# Mutating a nanobody against a CAP-Gly domain-containing protein

The target is a CAP-Gly domain-containing protein from Protostomia: MSGQGSKAGTLKYRGTTEFAPGDWCGVELDEPVGKNDGSVEGVRYFKCEPKFGLFAPAHKLSKSPSSRRPSTMSDPPAAWICP

The starting nanobody, numbered sequentially like the target: QVQLVESGGGLVQAGGSLRLACIASGRDLSNNVMAWFRQAPGKEREFVAAITGFSGRTYYGESVKGRFTISRDNAKNTVYLQMNRLKPEDTAVYFCAAALYPISNVYEPEDYDFWGQGTQVTVSS

The predicted pose of the binder on its target:
């Protein structure tokens, strides 16, 4: 039985990839429990510290309500939760 | 639920060949990275080879490059390791591993989520 809970982080990439078919999301996790540094098989999609990156099919992510907008010009990336 | 079962290990003389197989069940792993690691007594687990799912890229540890070949048969959910020109230093328990998510570092054992129980390879001098 899996005891892994949901993982939270910030969406850094969405789109197609070279490592697998379909639509993918790349997330920089809040903790070092991911599988990558924003790159997979030599192709970089975003950049983060090792073990903070995770890719999942886009349909498996849900948006966290905890994201707080700064008062500055650009919106921050949305916070996302992985299963 | 995912199970990985290795086979094909045994005793072989130096210079010989063996082919290991890793049969996966419980999930279709055709799009997942699968790898072989090995562990000799008193040593840390060492990366041997990996094969990616969709792209089919292969990676090899420096000590086995040119002698070992990893391949997969997705219809059988099986990964193979062809080991040629075996040396006594190749003696180890060989483990099959699979990663649930796309990984950037195929060489790191902690990034793999499923592991077999291992098969012994012994190379006599």
């Amino acid at each position: 039985m899996s005891g892994q809970g949901s993982k939270a982080g910030t969406l850094k990439y969405r789109g197609t990839t070279e490592f697998a078919p379909g639509d993918w999301c790349g997330v920089e996790l809040d903790e070092p429990v991911g599988k990558n540094d924003g790159s997979v098989e030599g192709v970089r999609y975003f950049k983060c510290e090792p073990k903070f990156g995770l890719f999942a099919p886009a349909h498996k992510l849900s948006k966290s309500p905890s994201s707080r907008r700064p008062s500055t010009m650009s919106d921050p990336p949305a916070a996302w939760i992985c299963p | 639920q995912v199970q990985l079962v290795e086979s094909g290990g045994g005793l072989v003389q130096a210079g010989g060949s063996l082919r290991l197989a890793c049969i996966a069940s419980g999930r279709d792993l055709s799009n997942n990275v699968m790898a072989w690691f090995r562990q000799a007594p008193g040593k840390e687990r060492e990366f041997v080879a990996a094969i990616t799912g969709f792209s089919g890229r292969t990676y090899y540890g420096e000590s086995v490059k040119g002698r070992f070949t990893i391949s997969r048969d997705n219809a059988k959910n099986t990964v193979y390791l062809q080991m040629n020109r075996l040396k006594p230093e190749d003696t180890a328990v060989y483990f099959c591993a699979a990663a649930l998510y796309p990984i950037s570092n195929v060489y790191e054992p902690e990034d793999y989520d499923f592991w077999g129980q291992g098969t012994q390879v012994t190379v006599s001098s």

All structures and binding effects here are computed, not measured, and may be mistaken.

## Glu108Asp, Asp111Thr and Phe114Leu

What do three changes late in the binder's CDR3 loop do?

Result: The variant ranks better and becomes the current lead. Glu108 only grazes the target's Lys51, whereas the shorter Asp108 forms a salt bridge with it. Thr111 gives up the aspartate's salt bridge to Lys51 and backbone hydrogen bond to target Lys35. Position 114 has no steady contact either way. The new bridge may offset the losses, but no mutation is tested alone.

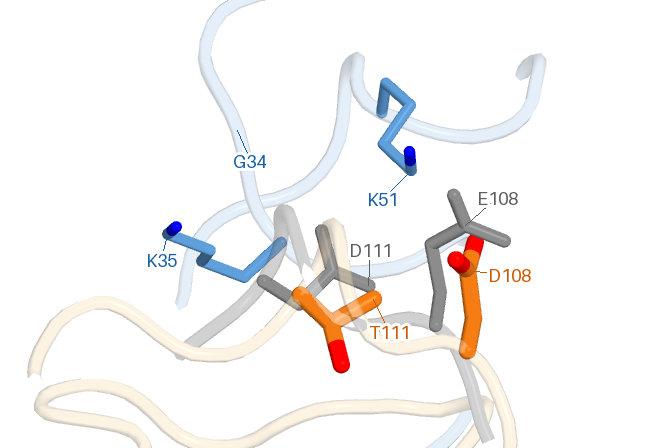
Asp111Thr and Glu108Asp near target Lys35 and Lys51, with old side chains gray, new ones orange and target residues blue. These views use one predicted model apiece and draw its polar contacts as dashes; only those that persist from model to model count as bonds in the text.

## Ser55Asp, Pro102His and Asp113Glu

How does a new acid in CDR2 combine with two CDR3 changes?

Result: It ranks far worse, with no reliable pose. In the lead, Ser55 hydrogen-bonds to target Glu41, which an aspartate would probably repel. Pro102 nestles against the target's hydrophobic Phe19, Trp24, Val40 and Phe55, while Asp113 pairs with target Lys35. Disturbing any of these could be responsible.

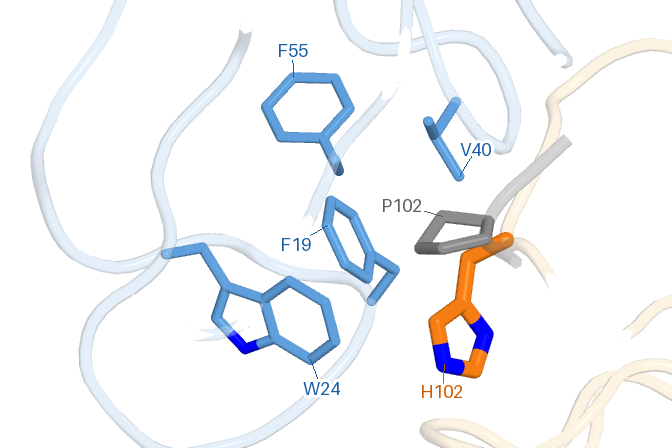
Pro102His, overlaid on the lead's pose, with target Phe19, Trp24, Val40 and Phe55.

## Pro102Ala, Ile103Leu and Ser104Arg

What happens when three consecutive CDR3 residues change?

Result: Predicted binding is sharply reduced, and the model cannot place the binder confidently. The lead's Ile103 rests on target Lys35 and its Ser104 on target Asn36. Arginine adds considerable bulk there, while alanine lacks the ring that lets Pro102 cover the hydrophobic patch and stiffen the loop.

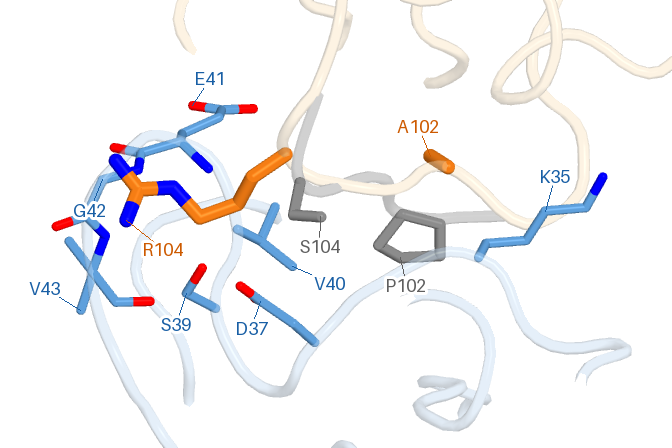
Pro102Ala and Ser104Arg, overlaid on the lead's pose, with target Lys35, Asp37 and Val40.

## Ser55Leu, Pro102Tyr and Ser104Ala

How do leucine in CDR2 and tyrosine and alanine in CDR3 fare?

Result: The variant comes out far behind in the prediction, without a trustworthy pose. Both serines lose their hydroxyls, including the one suited to bonding with target Glu41. Tyrosine may also be too large for proline's place.

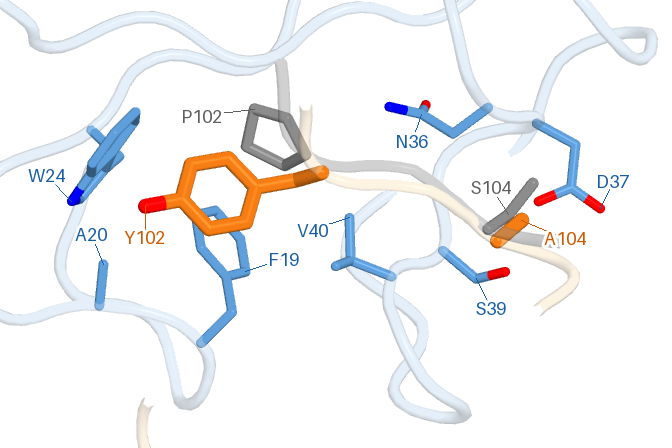
Pro102Tyr and Ser104Ala with target Phe19, Trp24, Asn36 and Val40.

## Asp113Tyr

What if an aromatic ring replaces this CDR3 acid?

Result: The calculation strongly disfavors it and finds no convincing pose. Asp113 forms a salt bridge with target Lys35, which neutral tyrosine cannot reproduce. Since nothing else changes, this position matters, probably through its charge, though added bulk may contribute.

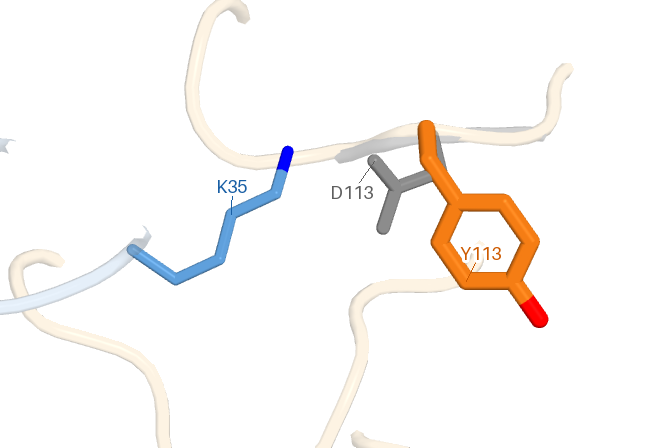
Asp113Tyr, overlaid on the lead's pose, beside target Lys35.

## Ser104Asp

What does a negative charge do in the middle of CDR3?

Result: This mutation is predicted to boost binding greatly, and it joins the lead. Ser104 lies against target Asn36. Asp104 keeps that contact, reaches target Asp37 and hydrogen-bonds to its backbone. Two negative charges end up close together, but the closer fit to this target loop apparently outweighs their repulsion.

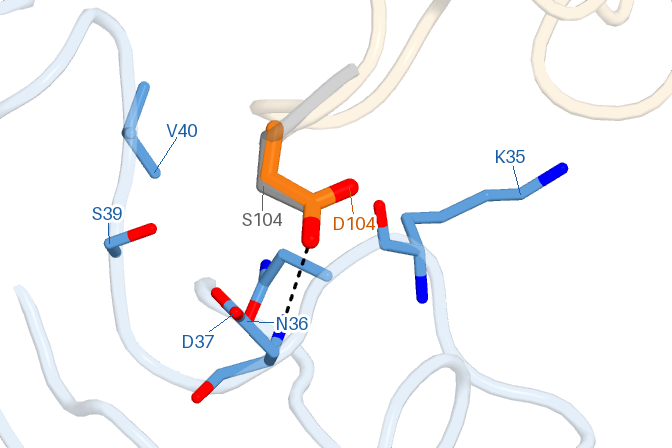
Ser104Asp with target Asn36, Asp37 and neighboring residues.

## Ser55Thr and Val106Pro

What follows from an extra methyl group in CDR2 and a proline in CDR3?

Result: Predicted binding is improved, so both mutations carry forward. Thr55 preserves the hydrogen bond to target Glu41 and also presses against it, although binder Arg57 loses a hydrogen bond to that residue's backbone. Position 106 has no lasting contact before or after. The gain could reflect threonine's packing, a stiffer loop, or both.

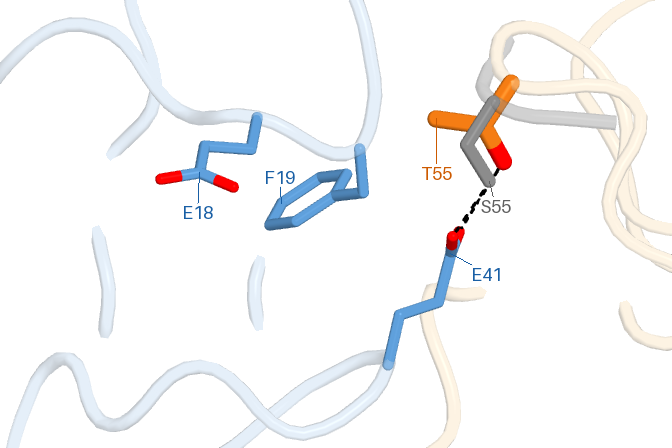
Ser55Thr with target Glu18, Phe19 and Glu41.

## Phe54Ser and Asp108Glu

How does a smaller CDR2 residue fare alongside a return to Glu108?

Result: The pair ranks worse. Phe54 lies across target Phe19, Ala20 and Pro21, and serine trades that surface for a hydrogen bond to Phe19's backbone. Asp108 only brushes target Lys51 in this lead, and Glu108 makes no steady contact. Binder Thr55 shifts its packing from target Glu41 to Phe19, and Arg57 regains its bond to Glu41's backbone. Lost aromatic packing is the likeliest cost.

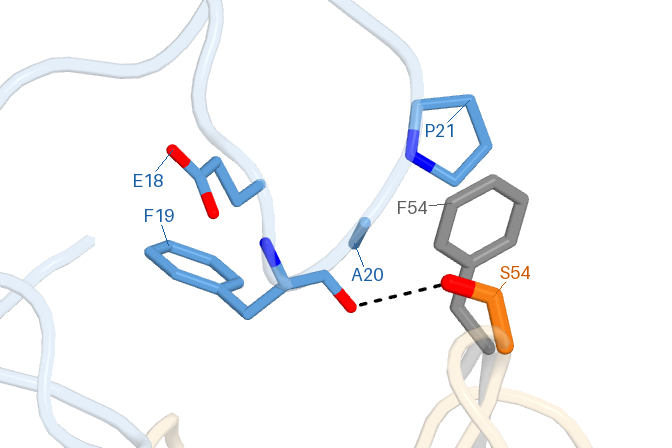
Phe54Ser with target Phe19, Ala20 and Pro21.

## Pro102Tyr, Ile103Gly and Asp104Leu

What does this combination do to the center of CDR3?

Result: It is heavily disfavored by the calculation, and the pose is uncertain. Ile103 only skims the target, but glycine could loosen the loop. Tyrosine displaces the closely fitted proline, and leucine's side chain cannot hydrogen-bond to target Asp37's backbone.

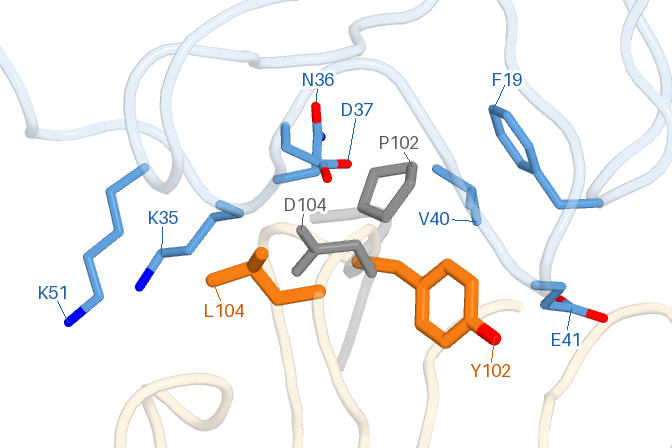
Pro102Tyr and Asp104Leu, overlaid on the lead's pose, with target Phe19, Asn36, Asp37 and Val40.

## Thr55Ile

Does it matter whether this branched CDR2 residue is polar?

Result: Isoleucine ranks far worse. The hydrogen bond and packing with target Glu41 disappear, leaving only glancing contact with it and target Glu18. Binder Arg57 recovers its bond to Glu41's backbone, but that does not compensate. Position 55 appears to need a small side chain with a hydroxyl.

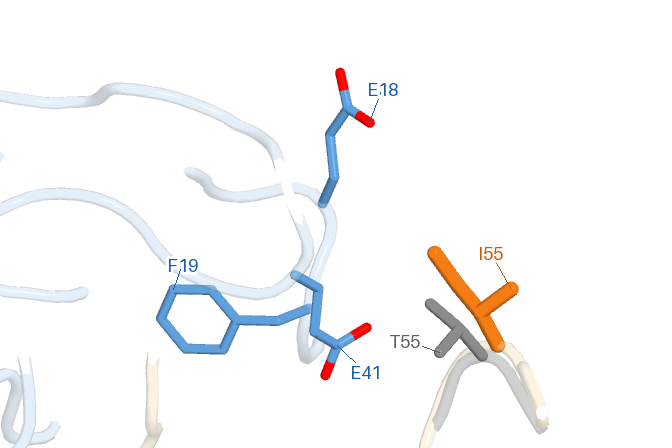
Thr55Ile with target Glu18, Phe19 and Glu41.

## Thr52Asp, Pro102Glu and Asp104Met

What happens when two acids arrive and another leaves?

Result: The variant falls far behind in the prediction, with no dependable pose. The lead's Thr52 touches target Glu41, so aspartate could bring repulsion. Glu102 would put charge against a hydrophobic patch, and Met104 lacks aspartate's hydrogen-bonding oxygens. Their effects cannot be separated.

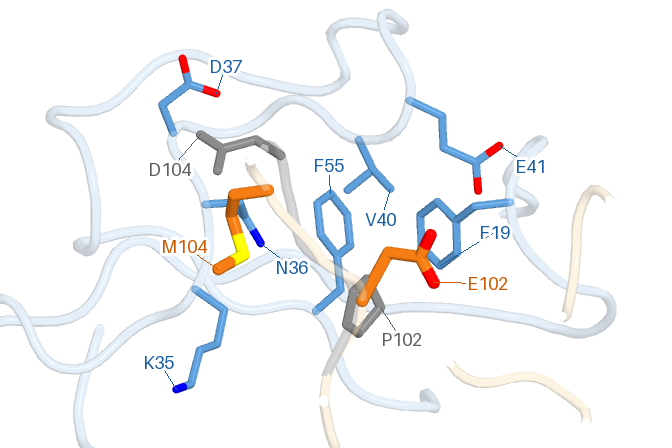
Pro102Glu and Asp104Met, overlaid on the lead's pose, with target Phe19, Asn36, Asp37 and Phe55.

## Phe54Ile, Pro102Gly and Ile103Leu

How do these nonpolar swaps across CDR2 and CDR3 compare with the lead?

Result: They are predicted to diminish binding greatly, and no clear pose emerges. Both rings that touch target Phe19 are gone. Glycine offers no side chain for packing and frees a backbone that, with proline, hydrogen-bonds to target Asn36.

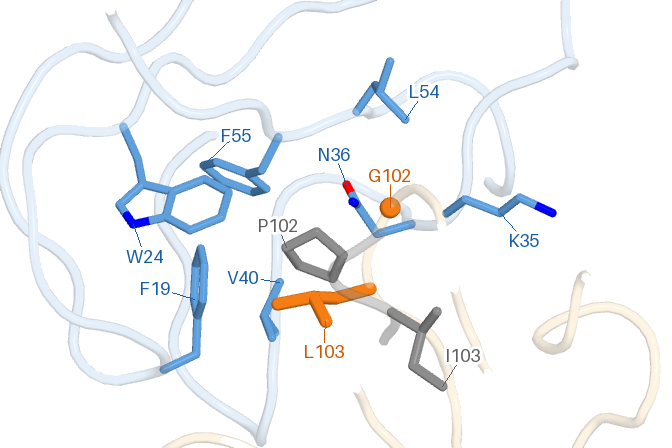
Pro102Gly and Ile103Leu, overlaid on the lead's pose, with target Phe19, Trp24, Asn36 and Phe55.

## Thr52Val and Tyr59Met

What comes of removing two hydroxyl groups around CDR2?

Result: Predicted binding is much reduced. Val52 sits against target Glu41 as threonine does, while Met59 loses tyrosine's faint contact with it. The bigger change is indirect: binder Thr55 no longer bonds to or packs against Glu41. One or both original residues may help position it.

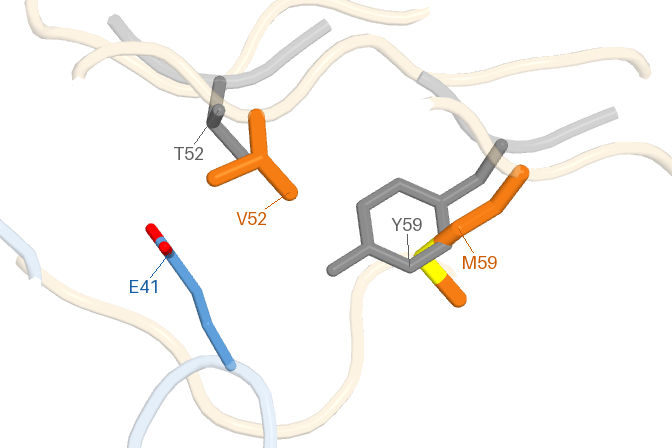
Thr52Val and Tyr59Met beside target Glu41.

## Tyr101Ile

What does an aliphatic side chain do at this aromatic CDR3 position?

Result: The mutation ranks far worse. Isoleucine touches target Lys35 and Leu54 just as tyrosine does, and binder Ile103 even gains packing on Lys35. The contacts do not explain the drop.

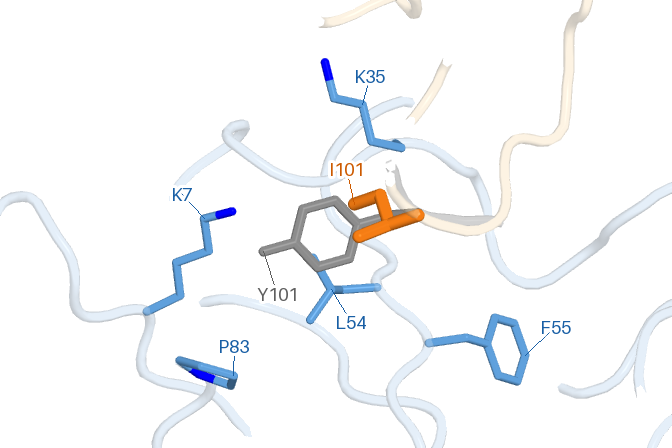
Tyr101Ile with target Lys35, Leu54 and Phe55.

## Arg57Phe, Tyr101Asp and Thr111Leu

How does the binder fare with one CDR2 and two CDR3 side chains changing character?

Result: It comes out ahead in the prediction and becomes the current lead. Asp101 still touches target Lys35 and Leu54, and adds a salt bridge to Lys35, which neither tyrosine nor isoleucine can make. Where Thr111 only grazes Lys35, Leu111 packs on it and target Lys51, plausibly along their hydrocarbon stems.

In CDR2, Phe57 leans on target Glu41 in place of the salt bridge Arg57 makes in the preceding lead, and Thr55 keeps its hydrogen bond but loses its packing there. The gains around the lysines may outweigh those losses, though the credit belongs to the trio.

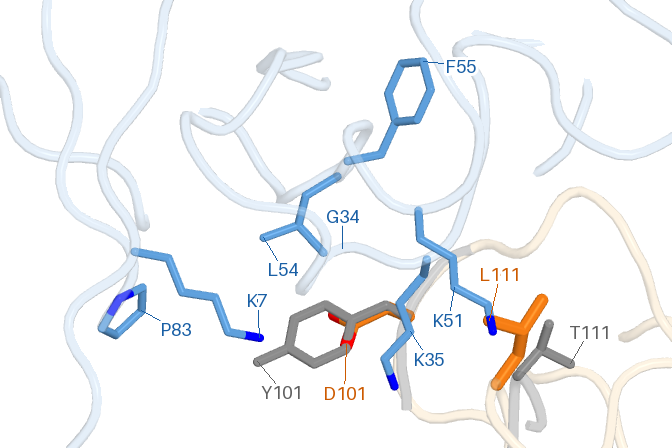
Tyr101Asp and Thr111Leu with target Lys35, Lys51 and Leu54.

## Phe54Leu, Pro102Tyr and Asp104Leu

What do two leucines and a tyrosine do across CDR2 and CDR3?

Result: The variant ranks far below the lead and has no reliable pose. Leu54 lacks the flat ring that covers target Phe19 through Pro21. The other two mutations also appear together in an earlier variant that loses its pose, so they may be enough to explain this.

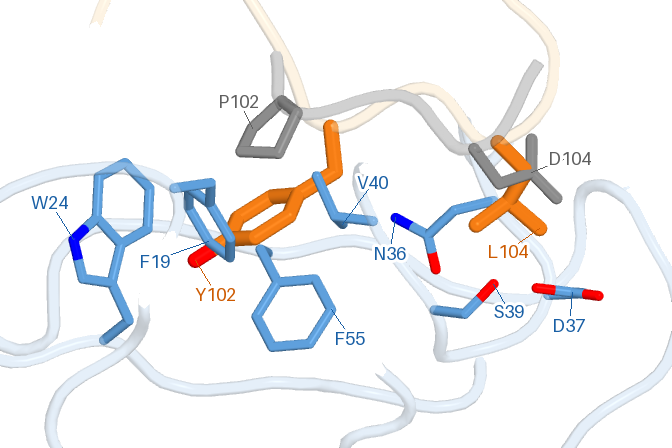
Pro102Tyr and Asp104Leu, overlaid on the lead's pose, with target Phe19, Trp24, Asn36 and Asp37.

## Pro102Val and Asp104Leu

What if valine accompanies Leu104 in CDR3?

Result: The calculation strongly disfavors this pair too, leaving the pose unresolved. Valine is hydrophobic and near proline's size, but does not lock the backbone. Leucine again removes the acid facing target Asp37's backbone, so valine's own effect is unknown.

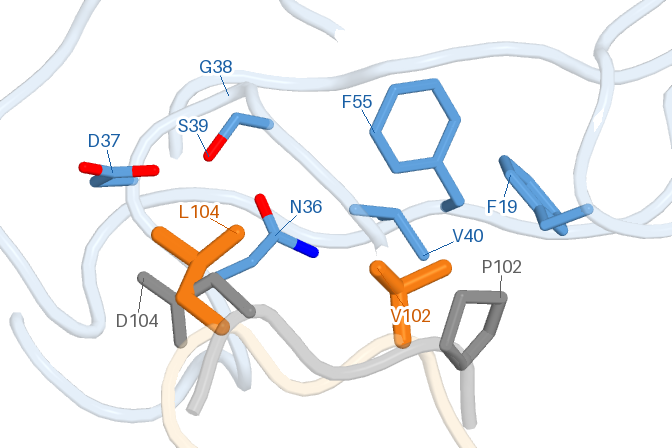
Asp104Leu and Pro102Val, overlaid on the lead's pose, with target Phe19, Asn36, Asp37 and Val40.

## Thr52Glu, Thr55Gly and Asp104Glu

How does replacing two CDR2 threonines combine with a longer CDR3 acid?

Result: Predicted binding is sharply reduced, with no credible pose even though Pro102 remains. Glu52 would bring like charge toward target Glu41 just as Gly55 removes the hydroxyl that bonds to it. Glu104 keeps its charge but may overreach target Asp37's backbone.

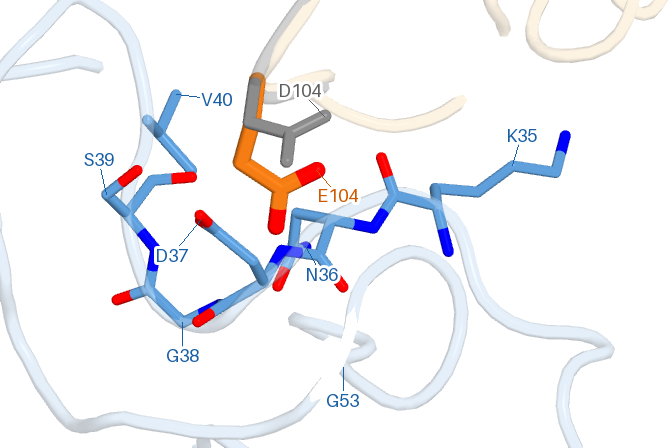
Asp104Glu, overlaid on the lead's pose, with target Asn36, Asp37 and Ser39.

## Phe54Trp, Thr55Glu and Leu111Ile

What do a larger ring and an acid in CDR2 do alongside a leucine isomer in CDR3?

Result: The variant comes out far behind, and the model settles on no firm pose. Glu55 probably repels target Glu41, the partner of Thr55. Tryptophan may crowd target Phe19, and isoleucine may fit the target's lysines less well than Leu111.

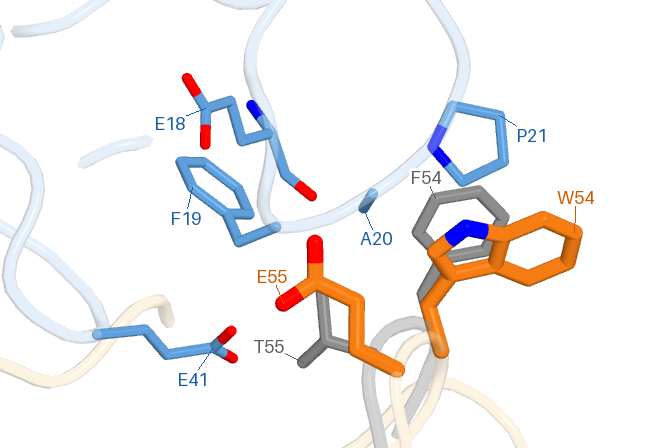
Phe54Trp and Thr55Glu, overlaid on the lead's pose, with target Phe19, Pro21 and Glu41.

## The best design and what the target wants

The best design carries Ser55Thr, Arg57Phe, Tyr101Asp, Ser104Asp, Val106Pro, Glu108Asp, Phe114Leu and, by way of threonine, Asp111Leu. It ranks far better than the start, with a confidently predicted interface.

Its sequence: QVQLVESGGGLVQAGGSLRLACIASGRDLSNNVMAWFRQAPGKEREFVAAITGFTGFTYYGESVKGRFTISRDNAKNTVYLQMNRLKPEDTAVYFCAAALDPIDNPYDPELYDLWGQGTQVTVSS

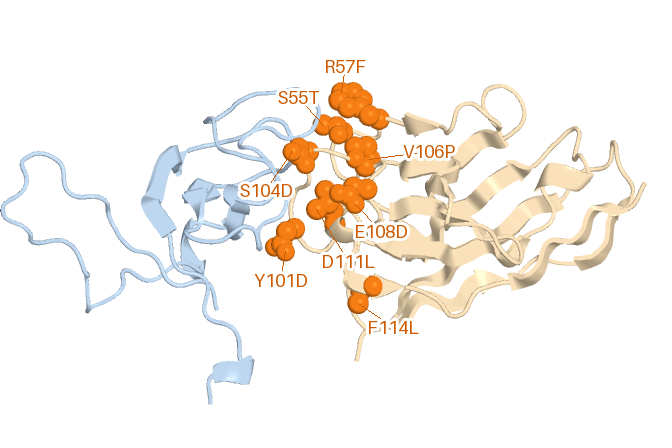
The final complex, with the target pale blue, the binder pale orange and side chains that differ from the start as orange spheres.

The predictions favor keeping binder Pro102 against the target's Phe19, Trp24, Val40 and Phe55. Every variant replacing it loses its pose, although none changes it alone. Binder Phe54 supplies a flat ring for the neighboring Phe19, Ala20 and Pro21.

Around the target's lysines, the calculation favors acids: binder Asp101 and Asp113 for Lys35, and Asp108 and Glu110 for Lys51, with Leu111 packing against both. Binder Asp104 suits the target's Asn36–Asp37 loop despite the like charge, and is the clearest single gain. Target Glu41 is best served by neutral partners, with a small hydroxyl side chain at binder position 55, flanked by Thr52 and Phe57.

The predictions argue against Tyr113, Ile101 and Ile55, each costly alone. Less directly, they discourage acids at binder positions 52 and 55, hydrophobic residues at 104, and replacing Phe54 or Pro102.